User: The target is a DinB-like domain-containing protein from Bacillaceae.

Target sequence: MNEEMLFKQMKFIRYRTIAQLDATTEEIADEIPTGFNNNLRWNFGHVIISQENIITYFLGEKGILPDSYTTLFNRGTTPRDWNQEVPTLTALRKALEEQYDRMVALCSGKVSELGANPLIFGPEYQFKTLGEAIGFTNFHESVHQGNINSLKLALGVKDLWAVEK

Starting binder: QIEPPYTPEQLENAIDYLAEQAKHAAPKGRREFLSIIDQLKKADADGDPEGMMRAAVGLTEEMM

Structure prediction before any mutation:
């Protein structure tokens, strides 16, 4: 049982997401390579809104992110359709950092508790404890780290984890 | 026959979440959220736990 393990994993995963962002320039953040439906900026925003939505829905809490995050970054959106101001990478970095502390504050001491609302992926795949929901958000963010690296490779980035000068 | 995925309160919460998401969504996303609401309401009215399960999966997929 393992609140400590779940938060250690979440902290490491978020550290890696932030490292991916620090290795991203504003110049490439909005490019959509052939074969992709989104870009680097979208993936960073999507990680933020998805964790907020999943955990707050599970807990029965109201989300705190600006409404623009839903419009810009929710599942099923695409940067091809953006028609409003988007967060800078600096703003997204700050949000990614602050979100870890927020998740600890919302979830600490509660990982064995049942949530107000379950996460349902099918009859055999129902996540009902907060620890299960946290584990799912750790999985989901890691999938998007793979998407980010694939985007960078398609854009010709040579070092996925460092900004070249 | 499967168990319904939601209590009545959880069904209300799911519908409220989808309605709030729909208010802020681009047109395609809005249609998807409203469609899931309609599916949940129909499954509830019909006493159809499998229909409700499919709609619940749809809601969760929209969070990803």
């Amino acid at each position: 049982m393992n609140e400590e393990m779940l938060f250690k994993q979440m902290k490491f995963i978020r550290y890696r997401t932030i490292a991916q962002l620090d290795a991203t320039t504003e110049e490439i953040a909005d490019e959509i390579p052939t074969g992709f439906n989104n870009n680097l900026r979208w993936n960073f925003g999507h990680v933020i809104i998805s964790q907020e939505n999943i955990i707050t829905y599970f807990l029965g809490e109201k989300g705190i992110l600006p409404d623009s995050y839903t419009t810009l970054f929710n599942r099923g959106t695409t940067p091809r359709d953006w028609n409003q101001e988007v967060p800078t990478l600096t703003a997204l970095r700050k949000a990614l950092e602050e979100q870890y502390d927020r998740m600890v504050a919302l979830c600490s001491g509660k990982v064995s508790e049942l949530g107000a609302n379950p996460l349902i992926f099918g009859p055999e795949y129902q996540f009902k404890t907060l620890g299960e929901a946290i584990g799912f958000t750790n999985f989901h963010e890691s999938v998007h780290q793979g998407n980010i690296n694939s985007l960078k490779l398609a854009l010709g980035v040579k070092d996925l984890w460092a900004v070249e000068k | 026959q499967i168990e319904p995925p939601y209590t009545p309160e959880q069904l209300e919460n799911a519908i409220d979440y989808l309605a709030e998401q729909a208010k802020h969504a681009a047109p395609k996303g809005r249609r998807e959220f409203l469609s899931i609401i309609d599916q949940l309401k129909k499954a509830d009215a019909d006493g159809d736990p499998e229909g409700m399960m499919r709609a619940a999966v749809g809601l969760t997929e929209e969070m990803m």

Expert: All structures and binding effects here are computed predictions, not measurements.

User: How does mutating the binder's Asn13 to Trp, His24 to Tyr and Met53 to Trp affect recognition?

Expert: Predicted recognition suffers. In helix 1, Trp13 reaches target Tyr57 but gives up a hydrogen bond to target Asn117, while Tyr24 adds one to target Asp67. In helix 3, Trp53 spreads beyond target Gly122 and Pro123. The broader contacts don't explain the decline.

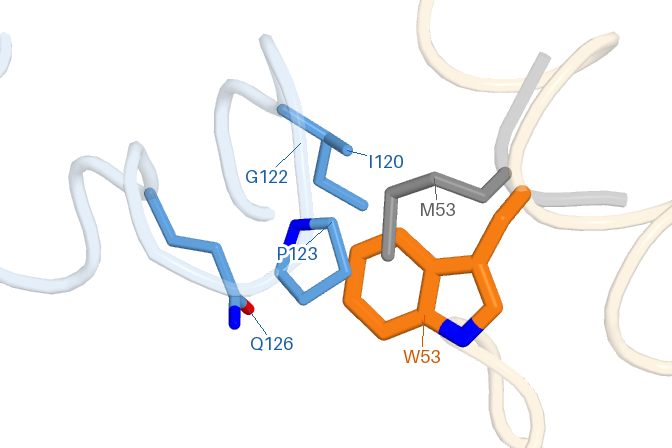
Met53 to Trp near target Ile120, Gly122, Pro123 and Gln126, with the old side chain gray, the new orange and target residues blue. The close-ups each come from a single predicted structure, whose polar contacts are dashed; the discussion ignores those that don't recur across predictions.

User: Would binding be better or worse after Phe33 to Asp and Met63 to Leu?

Expert: Much worse, apparently, with no reliable pose predicted. Met63, in helix 3, lay against target Ile54 and Tyr57. Phe33 only grazed target Asn74, so a charge there might instead unsettle the binder's helix 2.

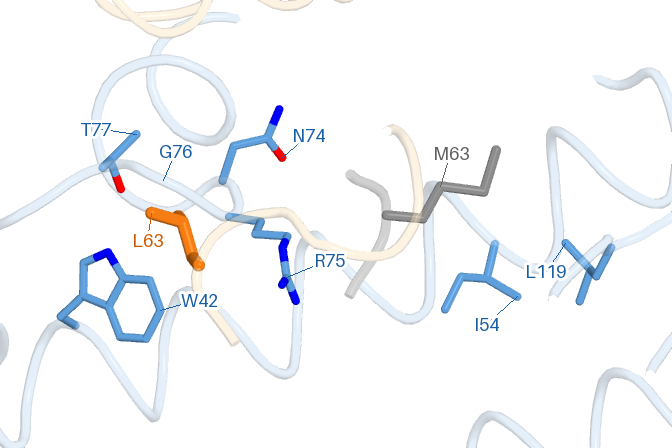
Met63 to Leu, overlaid on the earlier pose near target Ile54, Arg75 and Leu119.

User: Do Tyr17 to Phe, Gln21 to Tyr and Met63 to Glu improve recognition?

Expert: No, predicted recognition worsens sharply, leaving the pose uncertain. In helix 1, Tyr17 rested on target Tyr57 and Gln21 hydrogen-bonded to target Asn74. Glu63 would bring charge to a hydrophobic patch, a plausible but unisolated cause.

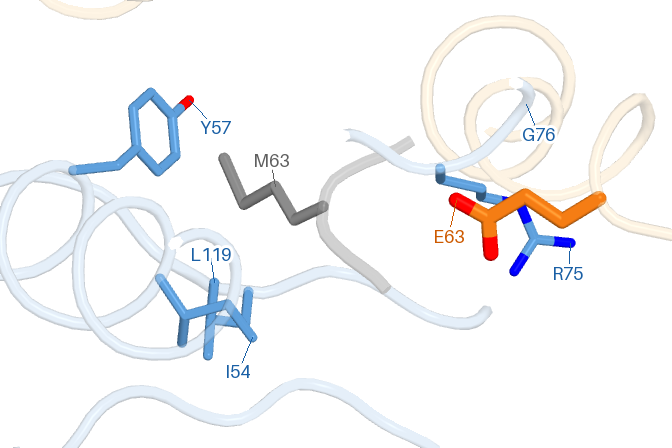
Met63 to Glu, overlaid on the earlier pose near target Ile54, Tyr57 and Leu119.

User: Would Gln21 to Ala and Leu59 to Phe help or hurt?

Expert: They are predicted to hurt badly, and no dependable pose emerges. Alanine cannot make Gln21's hydrogen bond to target Asn74, and a ring may fit poorly where helix 3's Leu59 met target Tyr57.

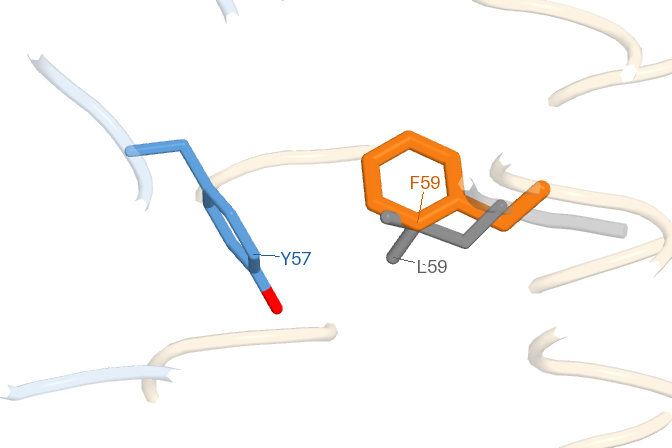
Leu59 to Phe, overlaid on the earlier pose beside target Tyr57.

User: Is Gln21 to Lys with Glu62 to Gln an upgrade?

Expert: Yes, a predicted upgrade, and it replaces the start as the running best. Lys21 trades target Asn74 for hydrogen bonds to target Asn53 and Thr70, which may suit its long reach and donor amine. Position 62, in helix 3, hardly contacts the target either way, though losing its charge could contribute.

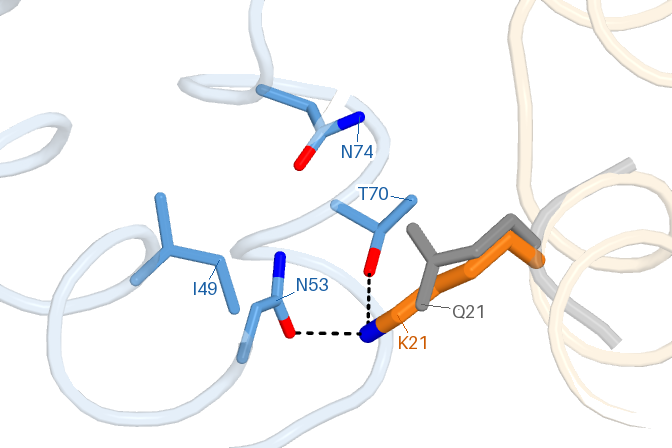
Gln21 to Lys among target Ile49, Asn53, Thr70 and Asn74.

User: What's the binding outcome of Gly29 to Val and Met63 to Leu?

Expert: No meaningful shift is predicted, so neither is kept. Val29 gives helix 2 a contact with target Gly76. Leu63 stays on target Ile54 and Tyr57 and adds Asn53, but loses a backbone hydrogen bond to target Ser50. Leucine seems tolerated, casting suspicion on Asp33 in the earlier pairing.

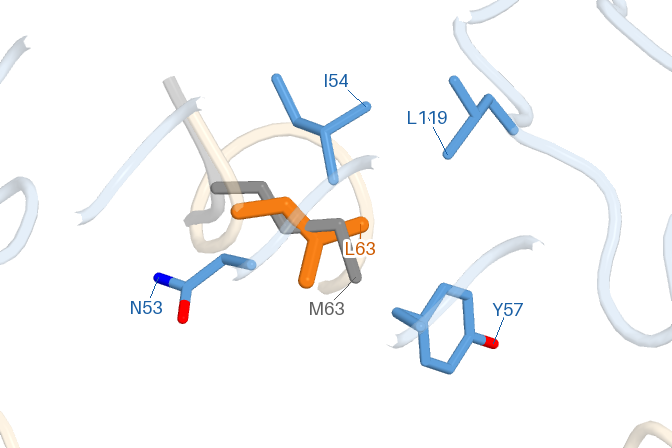
Met63 to Leu near target Asn53, Ile54, Tyr57 and Leu119.

User: What do Asn13 to His, Ala14 to Glu and Met64 to Lys do to recognition?

Expert: Predicted recognition suffers greatly, with no trustworthy pose. Asn13 hydrogen-bonded to target Asn117, and Ala14 brushed target Tyr57. The terminal Met64 nestled against target Phe121, Phe136 and His140, an aromatic pocket that probably disfavors lysine's charge.

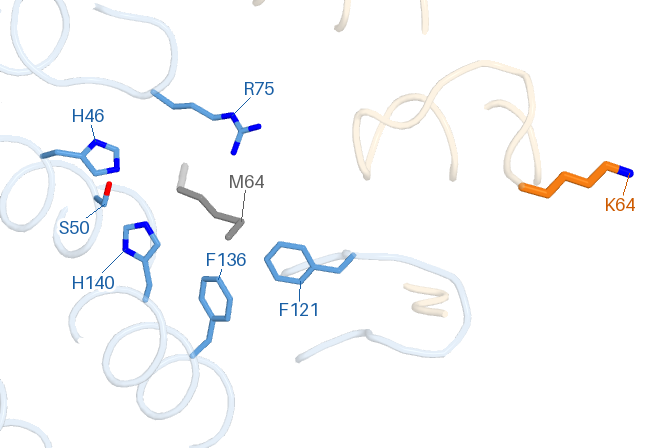
Met64 to Lys, overlaid on the earlier pose near target His46, Phe121, Phe136 and His140.

User: Is binding better or worse after Glu61 to Asp and Met63 to Phe?

Expert: Worse, the predictions suggest. In helix 3, Asp61 gains a salt bridge with target Arg75, and Phe63 extends methionine's contacts to target Asn53 and Leu119. These gains don't account for the result, though the rigid ring may fit awkwardly.

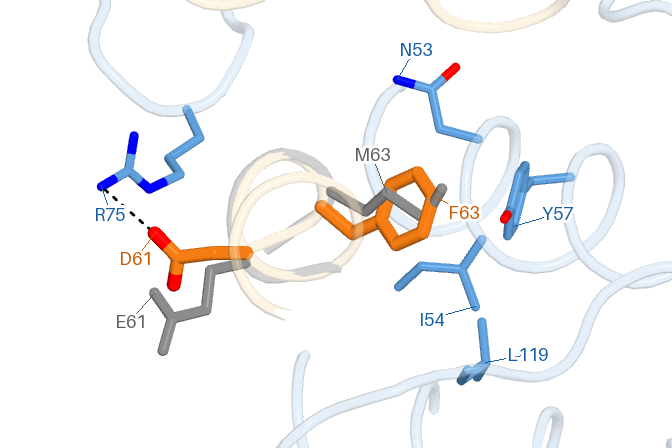
Met63 to Phe and Glu61 to Asp near target Ile54, Tyr57, Arg75 and Leu119.

User: Do Ile2 to Val, Pro4 to Asn and Met63 to Leu confer improved recognition?

Expert: Yes, predicted recognition improves, and all three join the running best. Leu63 again adds target Asn53 while losing the bond to target Ser50. In the opening loop, Val2 just skims target Pro123, and position 4 still has no stable contact. Since Leu63 with Val29 was neutral, the loop may matter, but contacts don't show how.

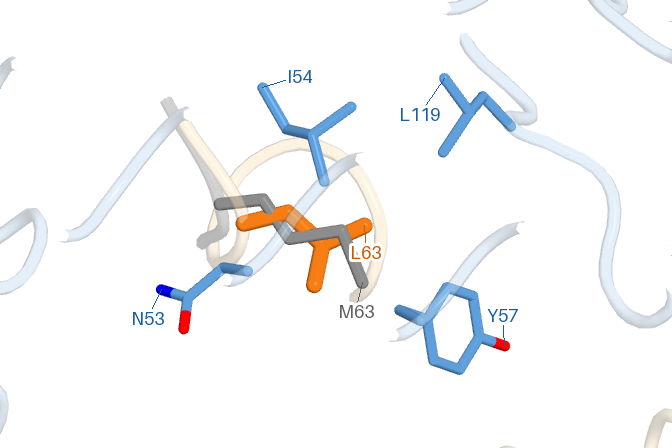
Met63 to Leu beside target Asn53, Ile54, Tyr57 and Leu119.

User: Would Ala14 to Leu, Met53 to Ile and Gln62 to Asp help or hurt?

Expert: Hurt, and heavily, by prediction. Leu14 settles onto target Tyr57, but branched Ile53 lacks methionine's contact with target Ile120, and Asp62 restores a negative charge. Lys21 also loses its bond to target Thr70, so the damage may be shared.

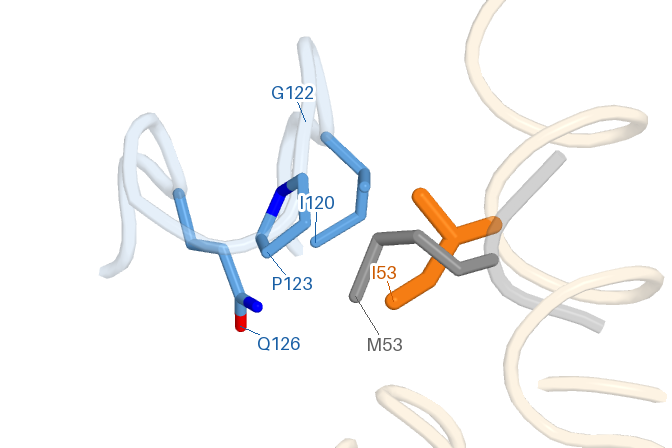
Met53 to Ile near target Ile120, Gly122, Pro123 and Gln126.

User: Are Tyr6 to Phe, Phe33 to Ala and Met53 to Leu an upgrade over the running best?

Expert: No, they are a large predicted downgrade. Phe6, in the opening loop, keeps target Pro118 and adds Ile120, but Leu53 retains only target Pro123. Ala33 leaves the target and may weaken the binder's own core.

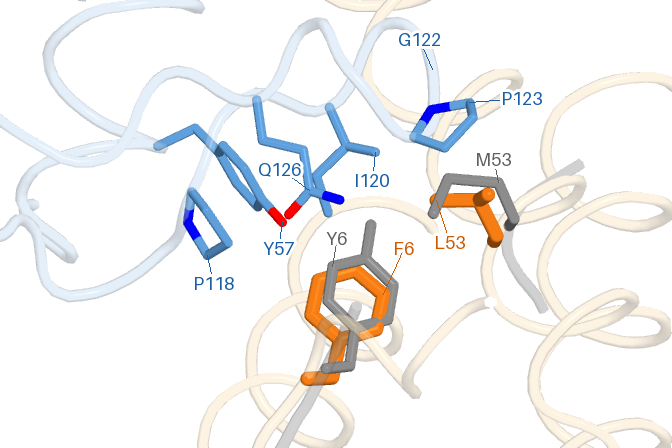
Met53 to Leu and Tyr6 to Phe near target Pro118, Ile120 and Pro123.

User: What comes of Gln10 to Trp, Met53 to Ile and Leu63 to Gln?

Expert: A steep predicted reduction in binding, without a credible pose. In helix 1, Gln10 hydrogen-bonded to the backbone of target Ala116, which bulky tryptophan may be unable to reproduce. Ile53 could again lose reach, and Gln63 makes a hydrophobic contact polar.

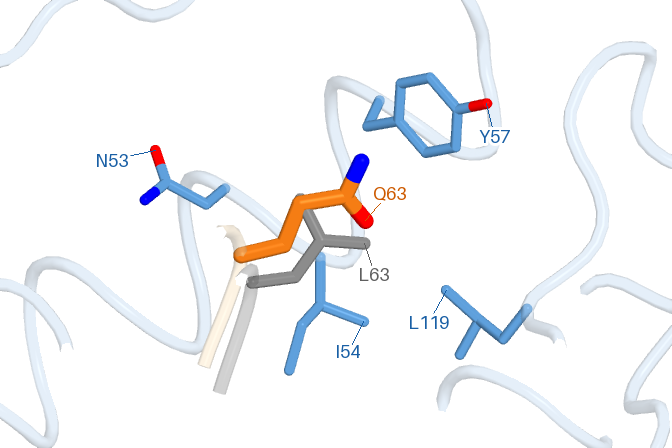
Leu63 to Gln near target Asn53, Ile54, Tyr57 and Leu119.

User: How is recognition affected by Ala14 to Ser, Lys21 to Phe and Leu59 to Gly?

Expert: It is expected to suffer severely, and the pose is unresolved. Ser14 adds polarity near target Tyr57, and Phe21 cannot hydrogen-bond to target Asn53 or Thr70. Gly59 removes a side chain from target Tyr57 and may loosen helix 3.

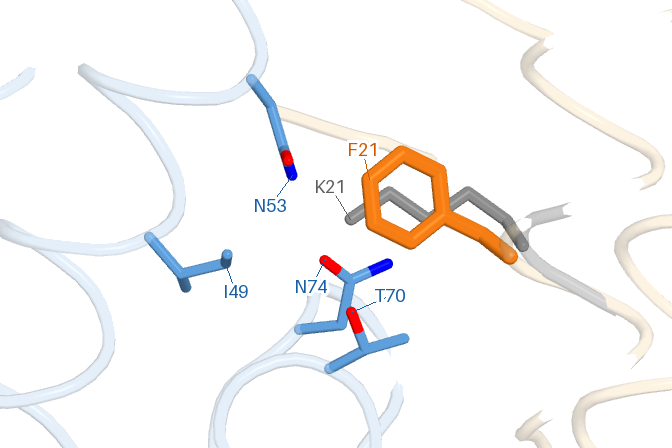
Lys21 to Phe, overlaid on the earlier pose near target Asn53, Thr70 and Asn74.

User: Would it bind better or worse after Lys21 to Glu, Gln62 to Asn and Met64 to Phe?

Expert: Far worse, as modelled. Glu21 abandons target Asn53 and Thr70 for Asn74 and a salt bridge with Arg75, which Asn62 merely brushes. Phe64 loses target His46 and Phe121, reaching Phe139 and Val143 instead. Leu59 also leaves target Tyr57, suggesting the binder has shifted.

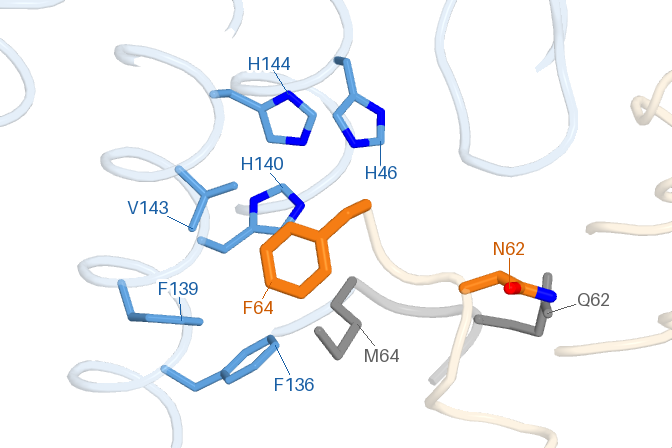
Met64 to Phe and Gln62 to Asn, with the old binder overlaid on the new pose near target Phe136, Phe139 and His140.

User: Do Tyr17 to Phe, Gly29 to Val and Phe33 to Met improve recognition?

Expert: Yes, predicted recognition improves, giving a new running best. Phe17, lacking the hydroxyl, keeps target Tyr57 and adds Asn53. Val29 covers target Gly76 and Thr77, while Met33 stays hydrophobic and peripheral. Ala14 also closes onto target Tyr57. The fit looks snugger, though no single mutation can be credited.

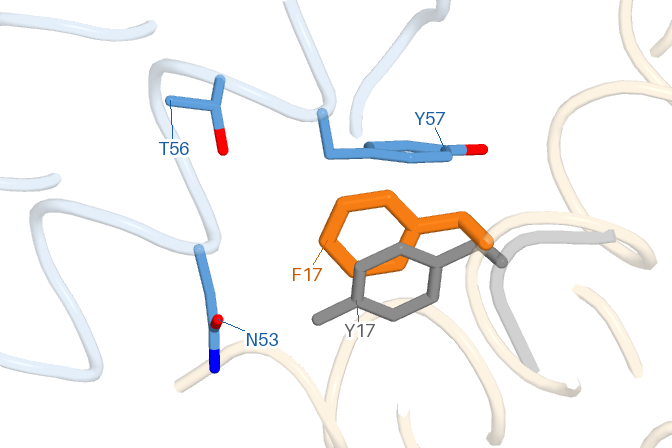
Tyr17 to Phe near target Asn53, Thr56 and Tyr57.

User: Would Gln10 to Leu, Leu59 to Tyr and Gln62 to Tyr help or hurt?

Expert: They are expected to hurt considerably. Leu10 keeps target Pro118 but forfeits the hydrogen bond to target Ala116, and Tyr6 slips off target Pro118. Tyr59 and Tyr62 preserve contacts with target Tyr57 and Asn74 respectively, so the lost bond is a likely contributor.

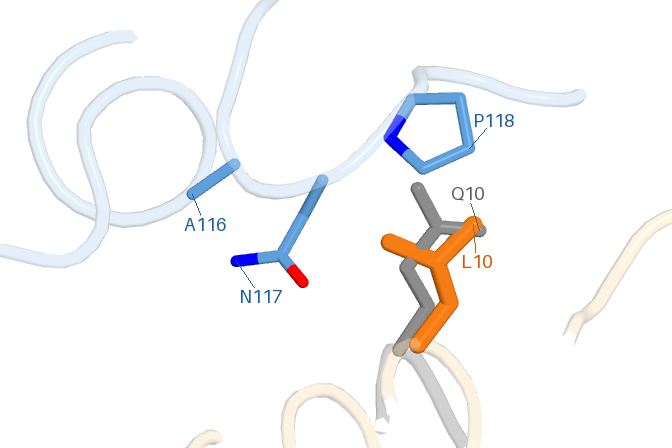
Gln10 to Leu near target Ala116, Asn117 and Pro118.

User: Which design is best overall, and what does this target want?

Expert: The best carries Ile2 to Val, Pro4 to Asn, Tyr17 to Phe, Gln21 to Lys, Gly29 to Val, Phe33 to Met, Glu62 to Gln and Met63 to Leu. It is predicted to bind far better than the start, with a confident interface.

Final binder: QVENPYTPEQLENAIDFLAEKAKHAAPKVRREMLSIIDQLKKADADGDPEGMMRAAVGLTEQLM

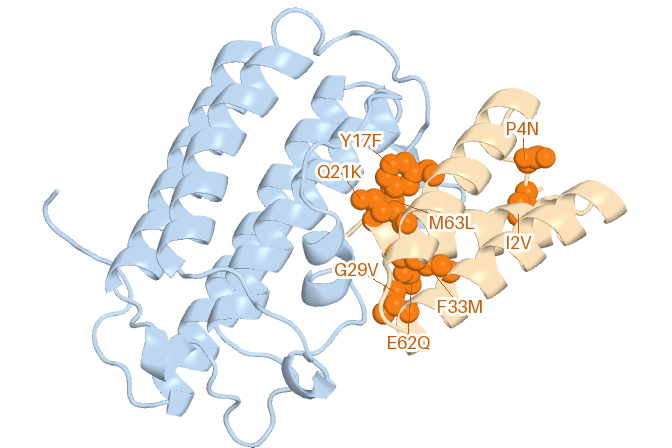
The final complex, with the target pale blue, the binder pale orange and mutated side chains as orange spheres.

The predictions favor hydrophobic side chains around target Tyr57, supplied by the binder's Ala14, Phe17, Leu59 and Leu63. They favor flexible methionines at binder position 53, on target Gly122 and Pro123, and at 64, in the pocket of target Phe121, Phe136 and His140. Between them, the binder's compact Ala56, Val57 and Thr60 cover target Ile120, though they were never varied.

Polar anchors appear to matter too: binder Gln10 to target Ala116, Asn13 to target Asn117, and Lys21 to target Asn53 and Thr70.

The predictions argue against replacing those anchors or methionines, putting polar or charged groups at binder position 63, or placing aromatic rings at 59 or 63. Extra contacts and salt bridges alone do not ensure better predicted binding. Because the mutations always come in groups, each preference remains an inference.